# Designing a minibinder for a DUF2622 protein

The target is a DUF2622 domain-containing protein from Burkholderiaceae.

Target sequence: MESFLVRVELHGAADDDYEALHVQMAVFGFWRTITDTKGVTYELPPATYWGQSQYGTSRVVDFAHAACSIVGRRASIVASLTADTWFNGLKRV

Starting binder: MTEEEKRKEIRRLYRKIMETLRRVIISLANRDGFEISDEHIIRVLREFRDYAKKRVKRMIELAEEVEEEEEQ

The two are predicted to dock like this:
């Protein structure tokens, strides 16, 4: 199980499209939140997802692409395997 | 918003909720060979709940406004 950060830009999208995308990304195990080591959960920046997968970055991009296709939008997608993740200025949920 | 615009918006929000649920069901049904934990399923359902709750709240607000306008 490796950790991934995924960024998605939907082409020609309205806010409702991103909200629907968040639900579809959750099906693939990619969440709009990140939880720190003390158990506090924060909201990620717009269109940014955090998750675990047993697959590589190529496969993770395929999952995100499928989620975008389900919502009905073309997208620009970046996925990165992460060894260490730090953040600042995120809204606590 | 006019009364008719409010009624149309209520119908649009209802359709969005139903379509999003349908997409989740289809996605889960088409996961050949992929095992998803009970915990993961619950988290997905919570995400859908939050999506739906926001829209239901707006639908109720609009419906109440229409009722108030009809009473005047």
């Amino acid at each position: 199980m490796e950790s991934f950060l995924v960024r998605v830009e939907l082409h020609g999208a309205a806010d409702d499209d991103y909200e629907a995308l968040h639900v579809q990304m959750a099906v693939f195990g990619f969440w709009r939140t990140i939880t720190d080591t003390k158990g506090v959960t924060y909201e990620l920046p717009p269109a940014t997802y955090w998750g675990q997968s047993q697959y590589g970055t190529s496969r993770v991009v395929d999952f995100a692409h499928a989620a975008c296709s389900i919502v009905g939008r073309r997208a620009s997608i970046v996925a990165s395997l992460t060894a260490d993740t730090w953040f600042n200025g995120l809204k606590r949920v | 918003m006019t009364e008719e615009e409010k009624r149309k918006e209520i119908r649009r929000l209802y359709r969005k909720i139903m379509e999003t649920l349908r997409r989740v069901i289809i996605s889960l049904a088409n996961r050949d060979g992929f095992e998803i934990s009970d915990e993961h399923i619950i988290r997905v359902l919570r995400e859908f709940r939050d999506y739906a709750k926001k829209r239901v709240k707006r639908m109720i607000e609009l419906a109440e406004e229409v009722e108030e306008e009809e009473e005047q």

All structures and binding effects described here are computed predictions, not measurements.

## The helical face and its acidic edge

Adding L28->W/E47->T/Y51->R to the binder should make binding much weaker. No reliable complex emerges. Binder L28 and E47 made only glancing contacts, but Y51, in helix 2, lay against target E19, A20 and V23. Arginine may suit that partly nonpolar surface poorly, although any of the mutations could be responsible.

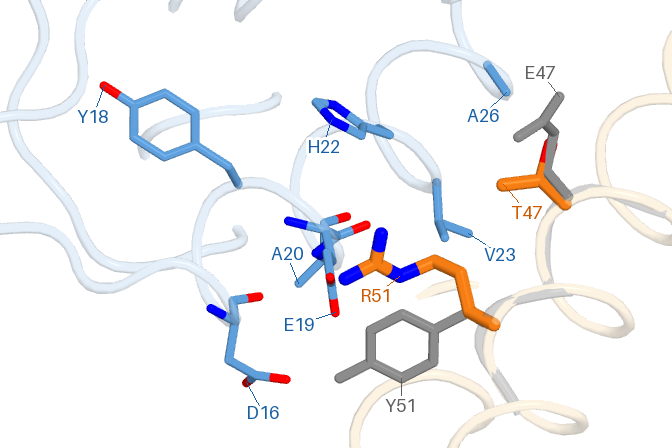
Y51->R and E47->T, overlaid on the earlier pose near target E19, A20, V23 and A26, with old side chains gray, new ones orange and target residues blue. In every panel, a dashed line is a polar contact in that particular model; the discussion ignores those that don't recur across predictions.

Under K16->M/R23->M/Y51->F, predicted affinity moves upward. In helix 1, M16 trades a salt bridge to target D16 for packing, while M23 stays against target I70 without arginine's backbone hydrogen bond. F51 keeps the tyrosine's contacts. Nonpolar packing may outweigh the lost polar bonds, and this variant becomes the working design.

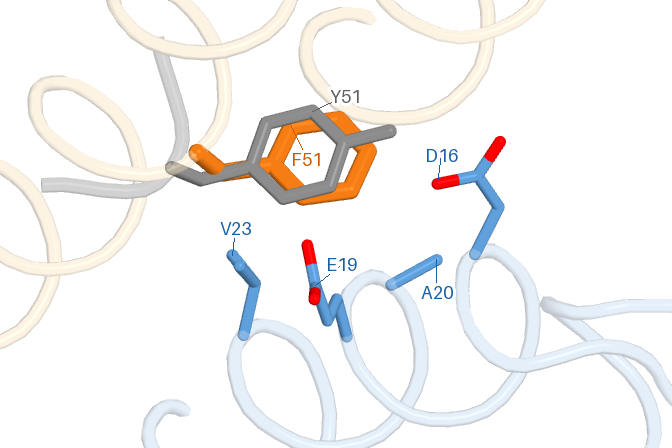
Y51->F beside target E19, A20 and V23.

Under R31->Q/F51->E/K54->A, expected affinity for the target falls sharply. The model finds no convincing placement. Binder R31 had no stable contact to lose, but the other mutations remove the aromatic ring and the K54 salt bridge to target E19, while putting a negative charge near that glutamate.

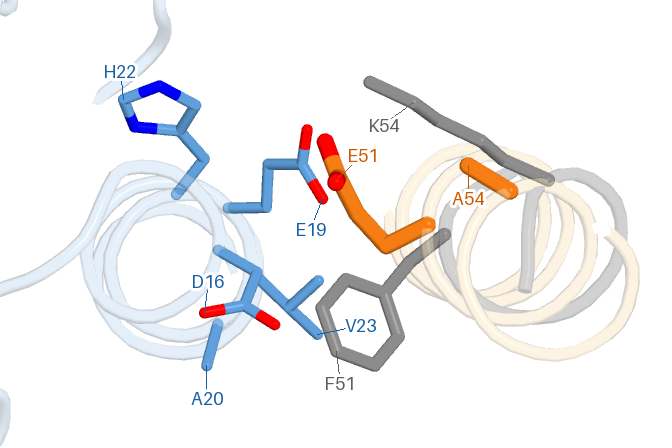
F51->E and K54->A near target E19, A20 and V23.

For R31->L/E47->A, the predicted consequence is a loss of binding. Binder L31, in the loop, reaches target V27, while A47 still grazes target V23 and A26 but no longer W31. These small shifts do not explain the decline.

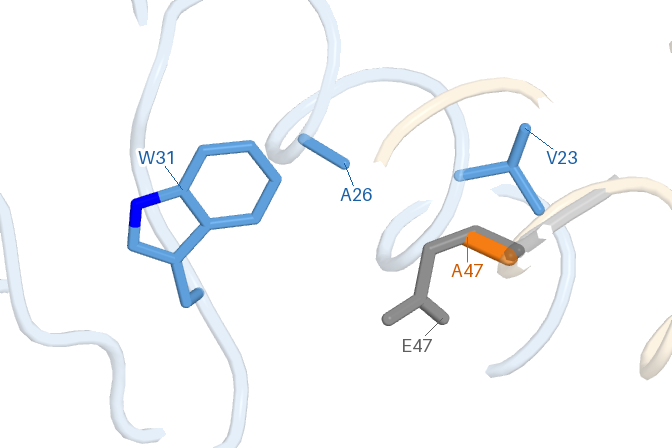
E47->A near target V23, A26 and W31.

Adding Y14->S/K53->E/R55->M should weaken binding. Binder positions 14 and 53 make no lasting target contact before or after. M55 rests against target D16 but cannot reproduce arginine's salt bridges to target D16 and E19, the likeliest cost.

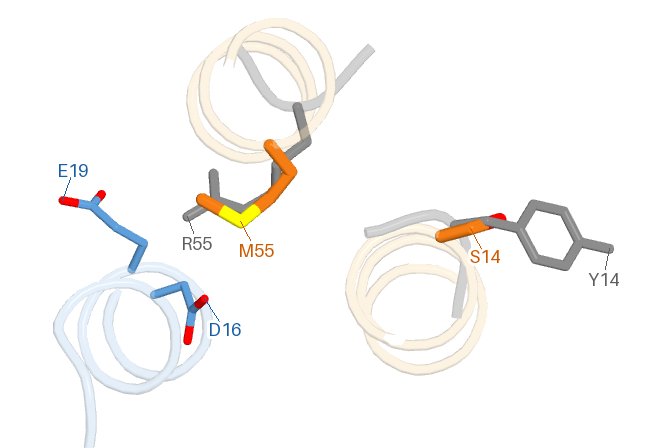
R55->M and Y14->S, shown with target D16 and E19.

## The loop and the central patch

Under G33->P/E69->G, the binder's computed affinity moves downward. Neither position engages the target, and contacts gained elsewhere with target V27 do not explain the result. Proline may strain the loop, or glycine may loosen helix 2.

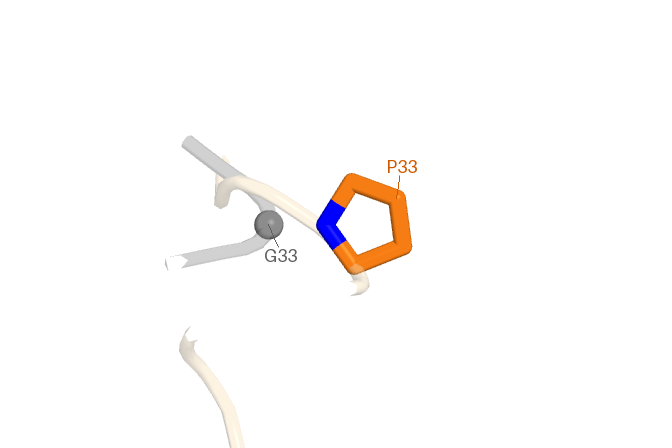
G33->P in the binder loop, with no target residue close enough to draw.

Under S27->I/R31->L/H40->N, predicted affinity goes down. Binder I27 packs against target V27, F28 and I70, which serine hardly reached, and L31 finds no steady partner. N40 stays against target W31 but loses histidine's hydrogen bonds to the backbone of target A26 and V27. The extra packing may not repay that loss.

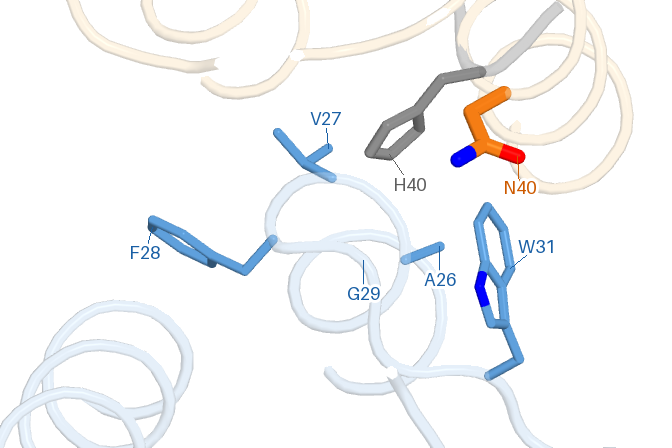
H40->N near target A26, V27 and W31.

For V44->I/F51->Y/K54->M, the prediction is a large loss, with no dependable binding geometry. Tyrosine was accommodated at binder position 51 in the starting design, so suspicion falls on the other mutations. I44 may crowd target A26 and V27, where valine fitted, and M54 cannot form a salt bridge to target E19.

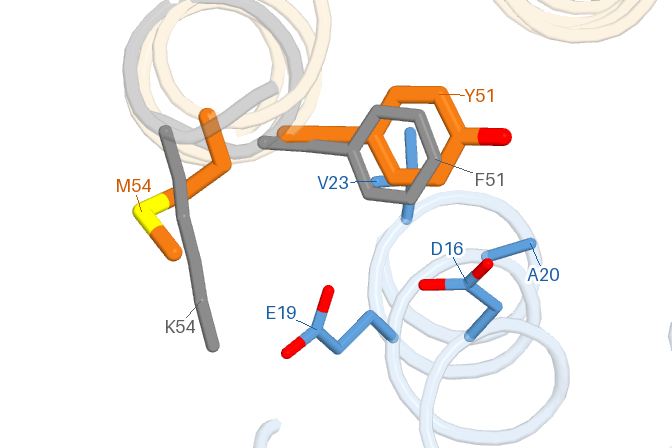
F51->Y and K54->M beside target E19, A20 and V23.

## Helix 1 around target Q24

Adding E9->K/T20->N should leave binding about the same. Binder K9 removes a like charge near target D16 but scarcely contacts it. N20 retains threonine's contacts with target V23 and Q24 and adds a hydrogen bond to the backbone of target A20. Despite this plausible chemistry, neither mutation is kept.

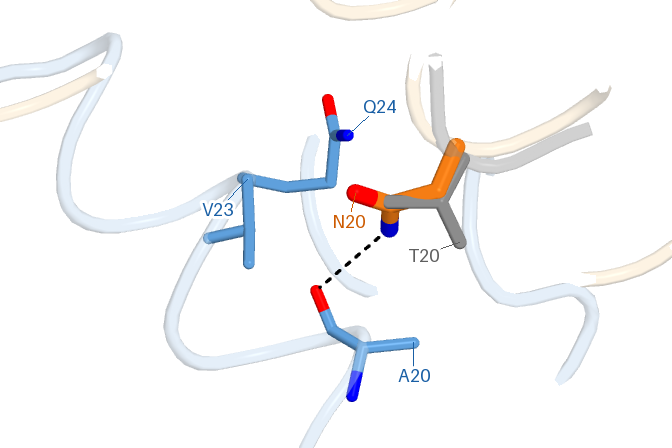
T20->N with target A20, V23 and Q24.

Under T20->N/S27->N, modelled affinity moves upward. Binder N20 makes the same contacts as in the preceding variant. N27, like serine, brushes target Q24, V27 and I70, and now also F28. The comparison suggests that N27 helps, alone or with N20, though its light contacts hardly show how. Both mutations enter the working design.

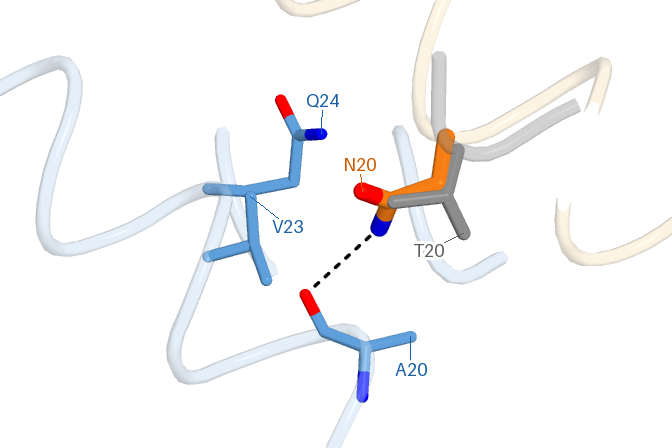
T20->N beside target A20, V23 and Q24.

Under L28->E/R55->L, predicted affinity for the target drops. Binder E28 packs against target V27, and helix 1 gains hydrogen bonds to target Q24. However, L55 abandons target D16 and E19, and binder F34 leaves target Y55. As with methionine, an uncharged residue at binder position 55 seems a poor match for the acidic edge.

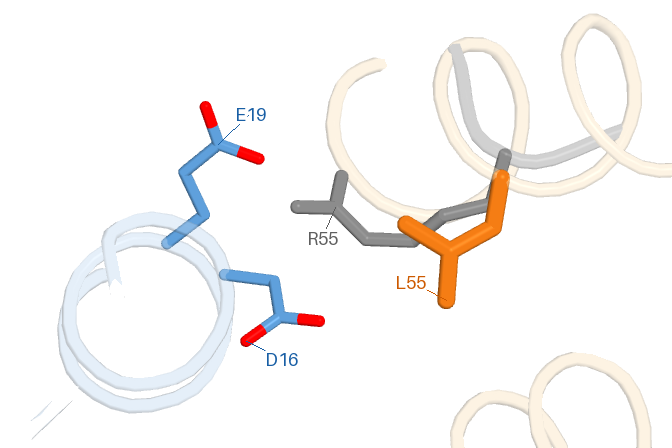
R55->L near target D16 and E19.

For N27->A/R31->L, the computed consequence is a large loss. Binder A27 packs against target V27 but no longer reaches target Q24, F28 or I70. L31 gives up the hydrogen bond arginine was making to the backbone of target V27, and binder F34 loses target Y55. Changing both neighbors may leave this end of helix 1 poorly anchored.

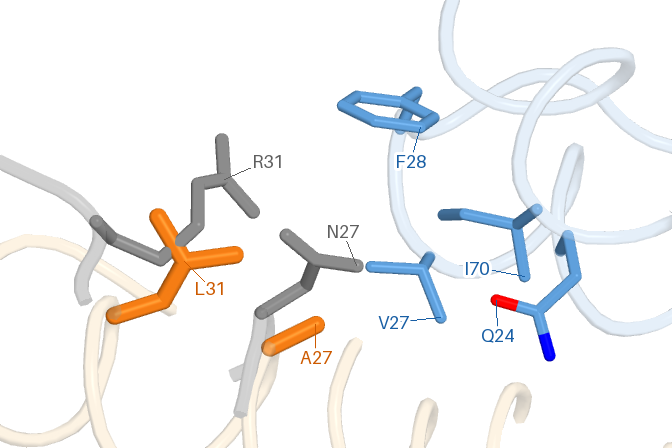
N27->A and R31->L near target Q24, V27, F28 and I70.

## The flanks of the interface

Adding M23->T/R43->V should make binding far weaker. Binder T23 still meets target I70 and gains a hydrogen bond to target Q24, while V43 remains against target W31. Elsewhere, binder N20 loses hydrogen bonds to target A20 and Q24, and binder F34 loses target Y55. The shorter, branched side chains may shift how the helices sit.

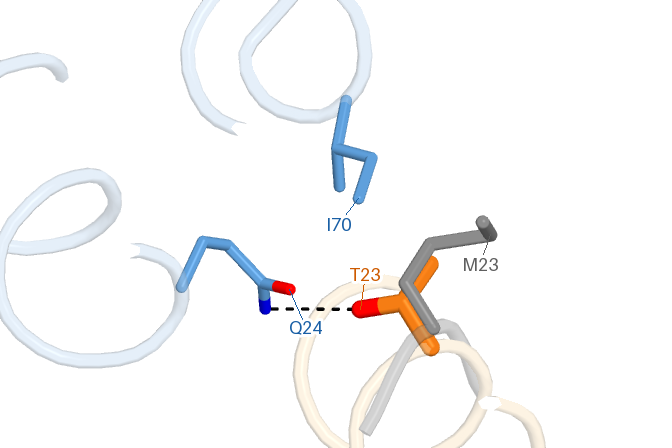
M23->T with target Q24 and I70.

Under M16->R/F34->W/V44->A, the binder's expected affinity declines. Binder R16 replaces packing with salt bridges to target D16 and D17. Meanwhile, W34 loses phenylalanine's contact with target Y55, and A44 keeps target V27 but loses A26. The new charge pairs apparently do not compensate.

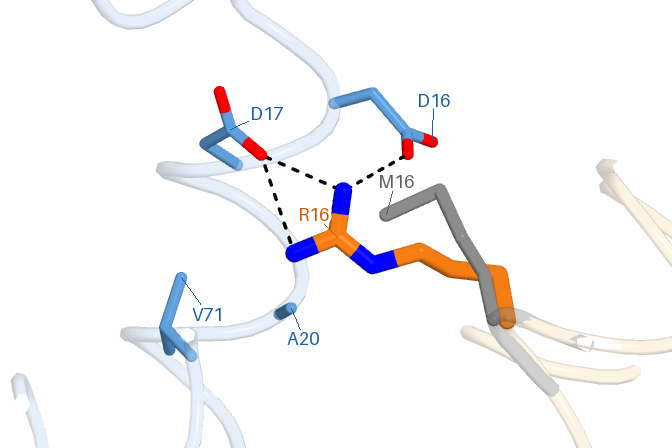
M16->R near target D16 and D17.

Under R31->L/E47->A, predicted affinity goes up. Binder L31 exchanges a backbone hydrogen bond for packing against target V27 and F28, and A47 keeps the contact with target V23 without placing a charge there. Binder N20 loses its bond to target A20, but its side chain and that of N27 now hydrogen-bond to target Q24, and N27 packs against target F28.

This same pair was unfavorable before N20 and N27 were present, so its value appears to depend on them. It now joins the working design.

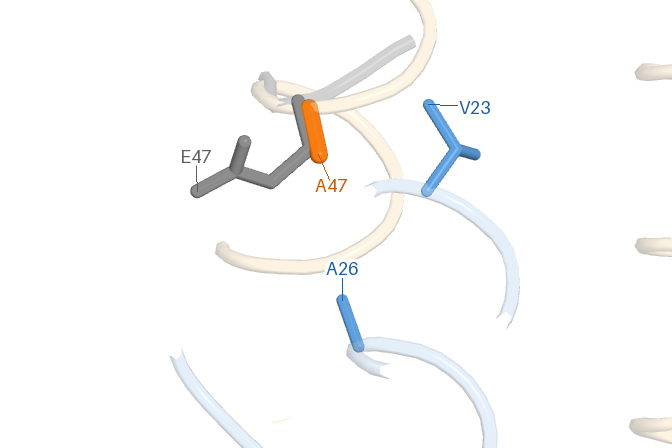
E47->A beside target V23 and A26.

For E19->H/F48->Y/R58->K, the predicted consequence is little change. Binder H19 hydrogen-bonds to the backbone of target I70, Y48 preserves packing against target V23, and K58 just reaches target D16. Binder N27 and L28 lose contacts around target Q24, V27 and F28, perhaps cancelling the gains. The working design stands.

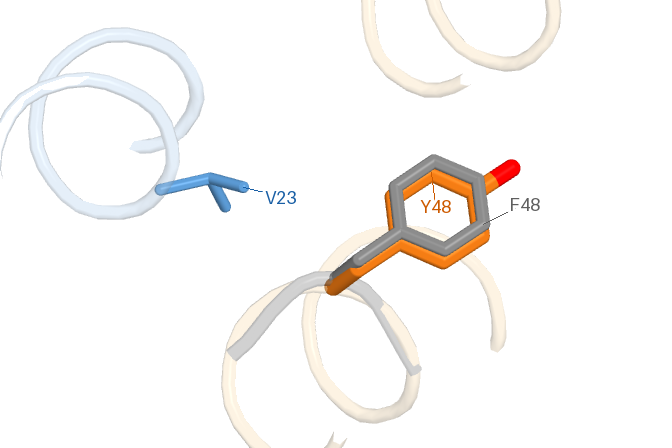
F48->Y against target V23.

Adding K54->E/R55->K should make binding weaker. Binder K55 preserves the salt bridges to target D16 and E19, whereas E54 loses both its packing and its salt bridge with target E19. The charge reversal is the more likely cause.

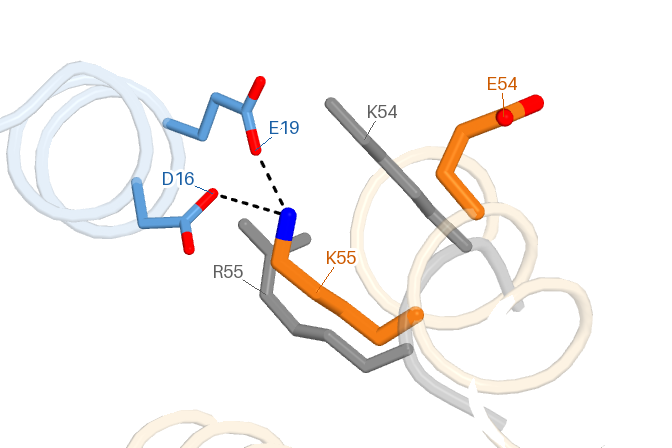
R55->K and K54->E near target D16 and E19.

## What the target wants from a binder

The best design carries K16->M/T20->N/R23->M/S27->N/R31->L/E47->A/Y51->F. It has a confidently modelled interface and is predicted to bind far better than the starting design.

Final binder: MTEEEKRKEIRRLYRMIMENLRMVIINLANLDGFEISDEHIIRVLRAFRDFAKKRVKRMIELAEEVEEEEEQ

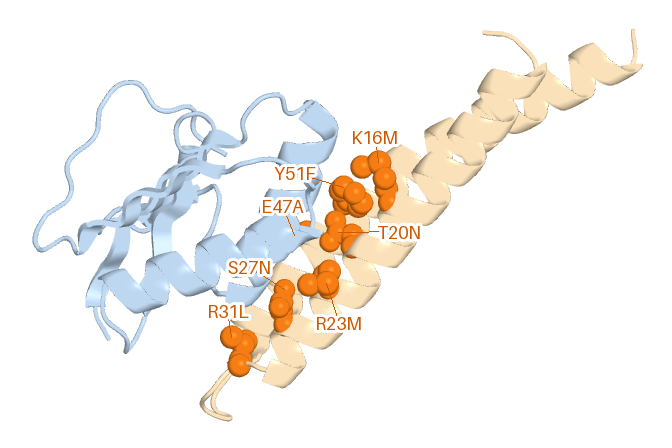
The final complex, with the target pale blue, the binder pale orange and side chains that differ from the start as orange spheres.

The predictions favor nonpolar coverage of target V23, A26, V27 and F28, supplied by binder V24, L28, L31, V44, A47, F48 and an aromatic residue at 51. Binder M23 covers target I70, while H40 and R43 flank target W31, with H40 also bonding to the target backbone. Asparagines at binder positions 20 and 27 pair with target Q24 and appear to be the setting in which L31 and A47 help.

At the acidic edge, the predictions favor positive side chains at binder positions 54 and 55, facing target E19 and D16. Binder R12 adds a salt bridge to target D16, and methionine suffices at 16.

The models discourage removing the charge at binder 54 or 55, putting a charge at 51, shortening 23, 27 or 43, resizing 44, replacing H40 and placing proline at 33. Each was tested alongside other mutations, so these are inferences about positions whose effects can depend on their neighbors.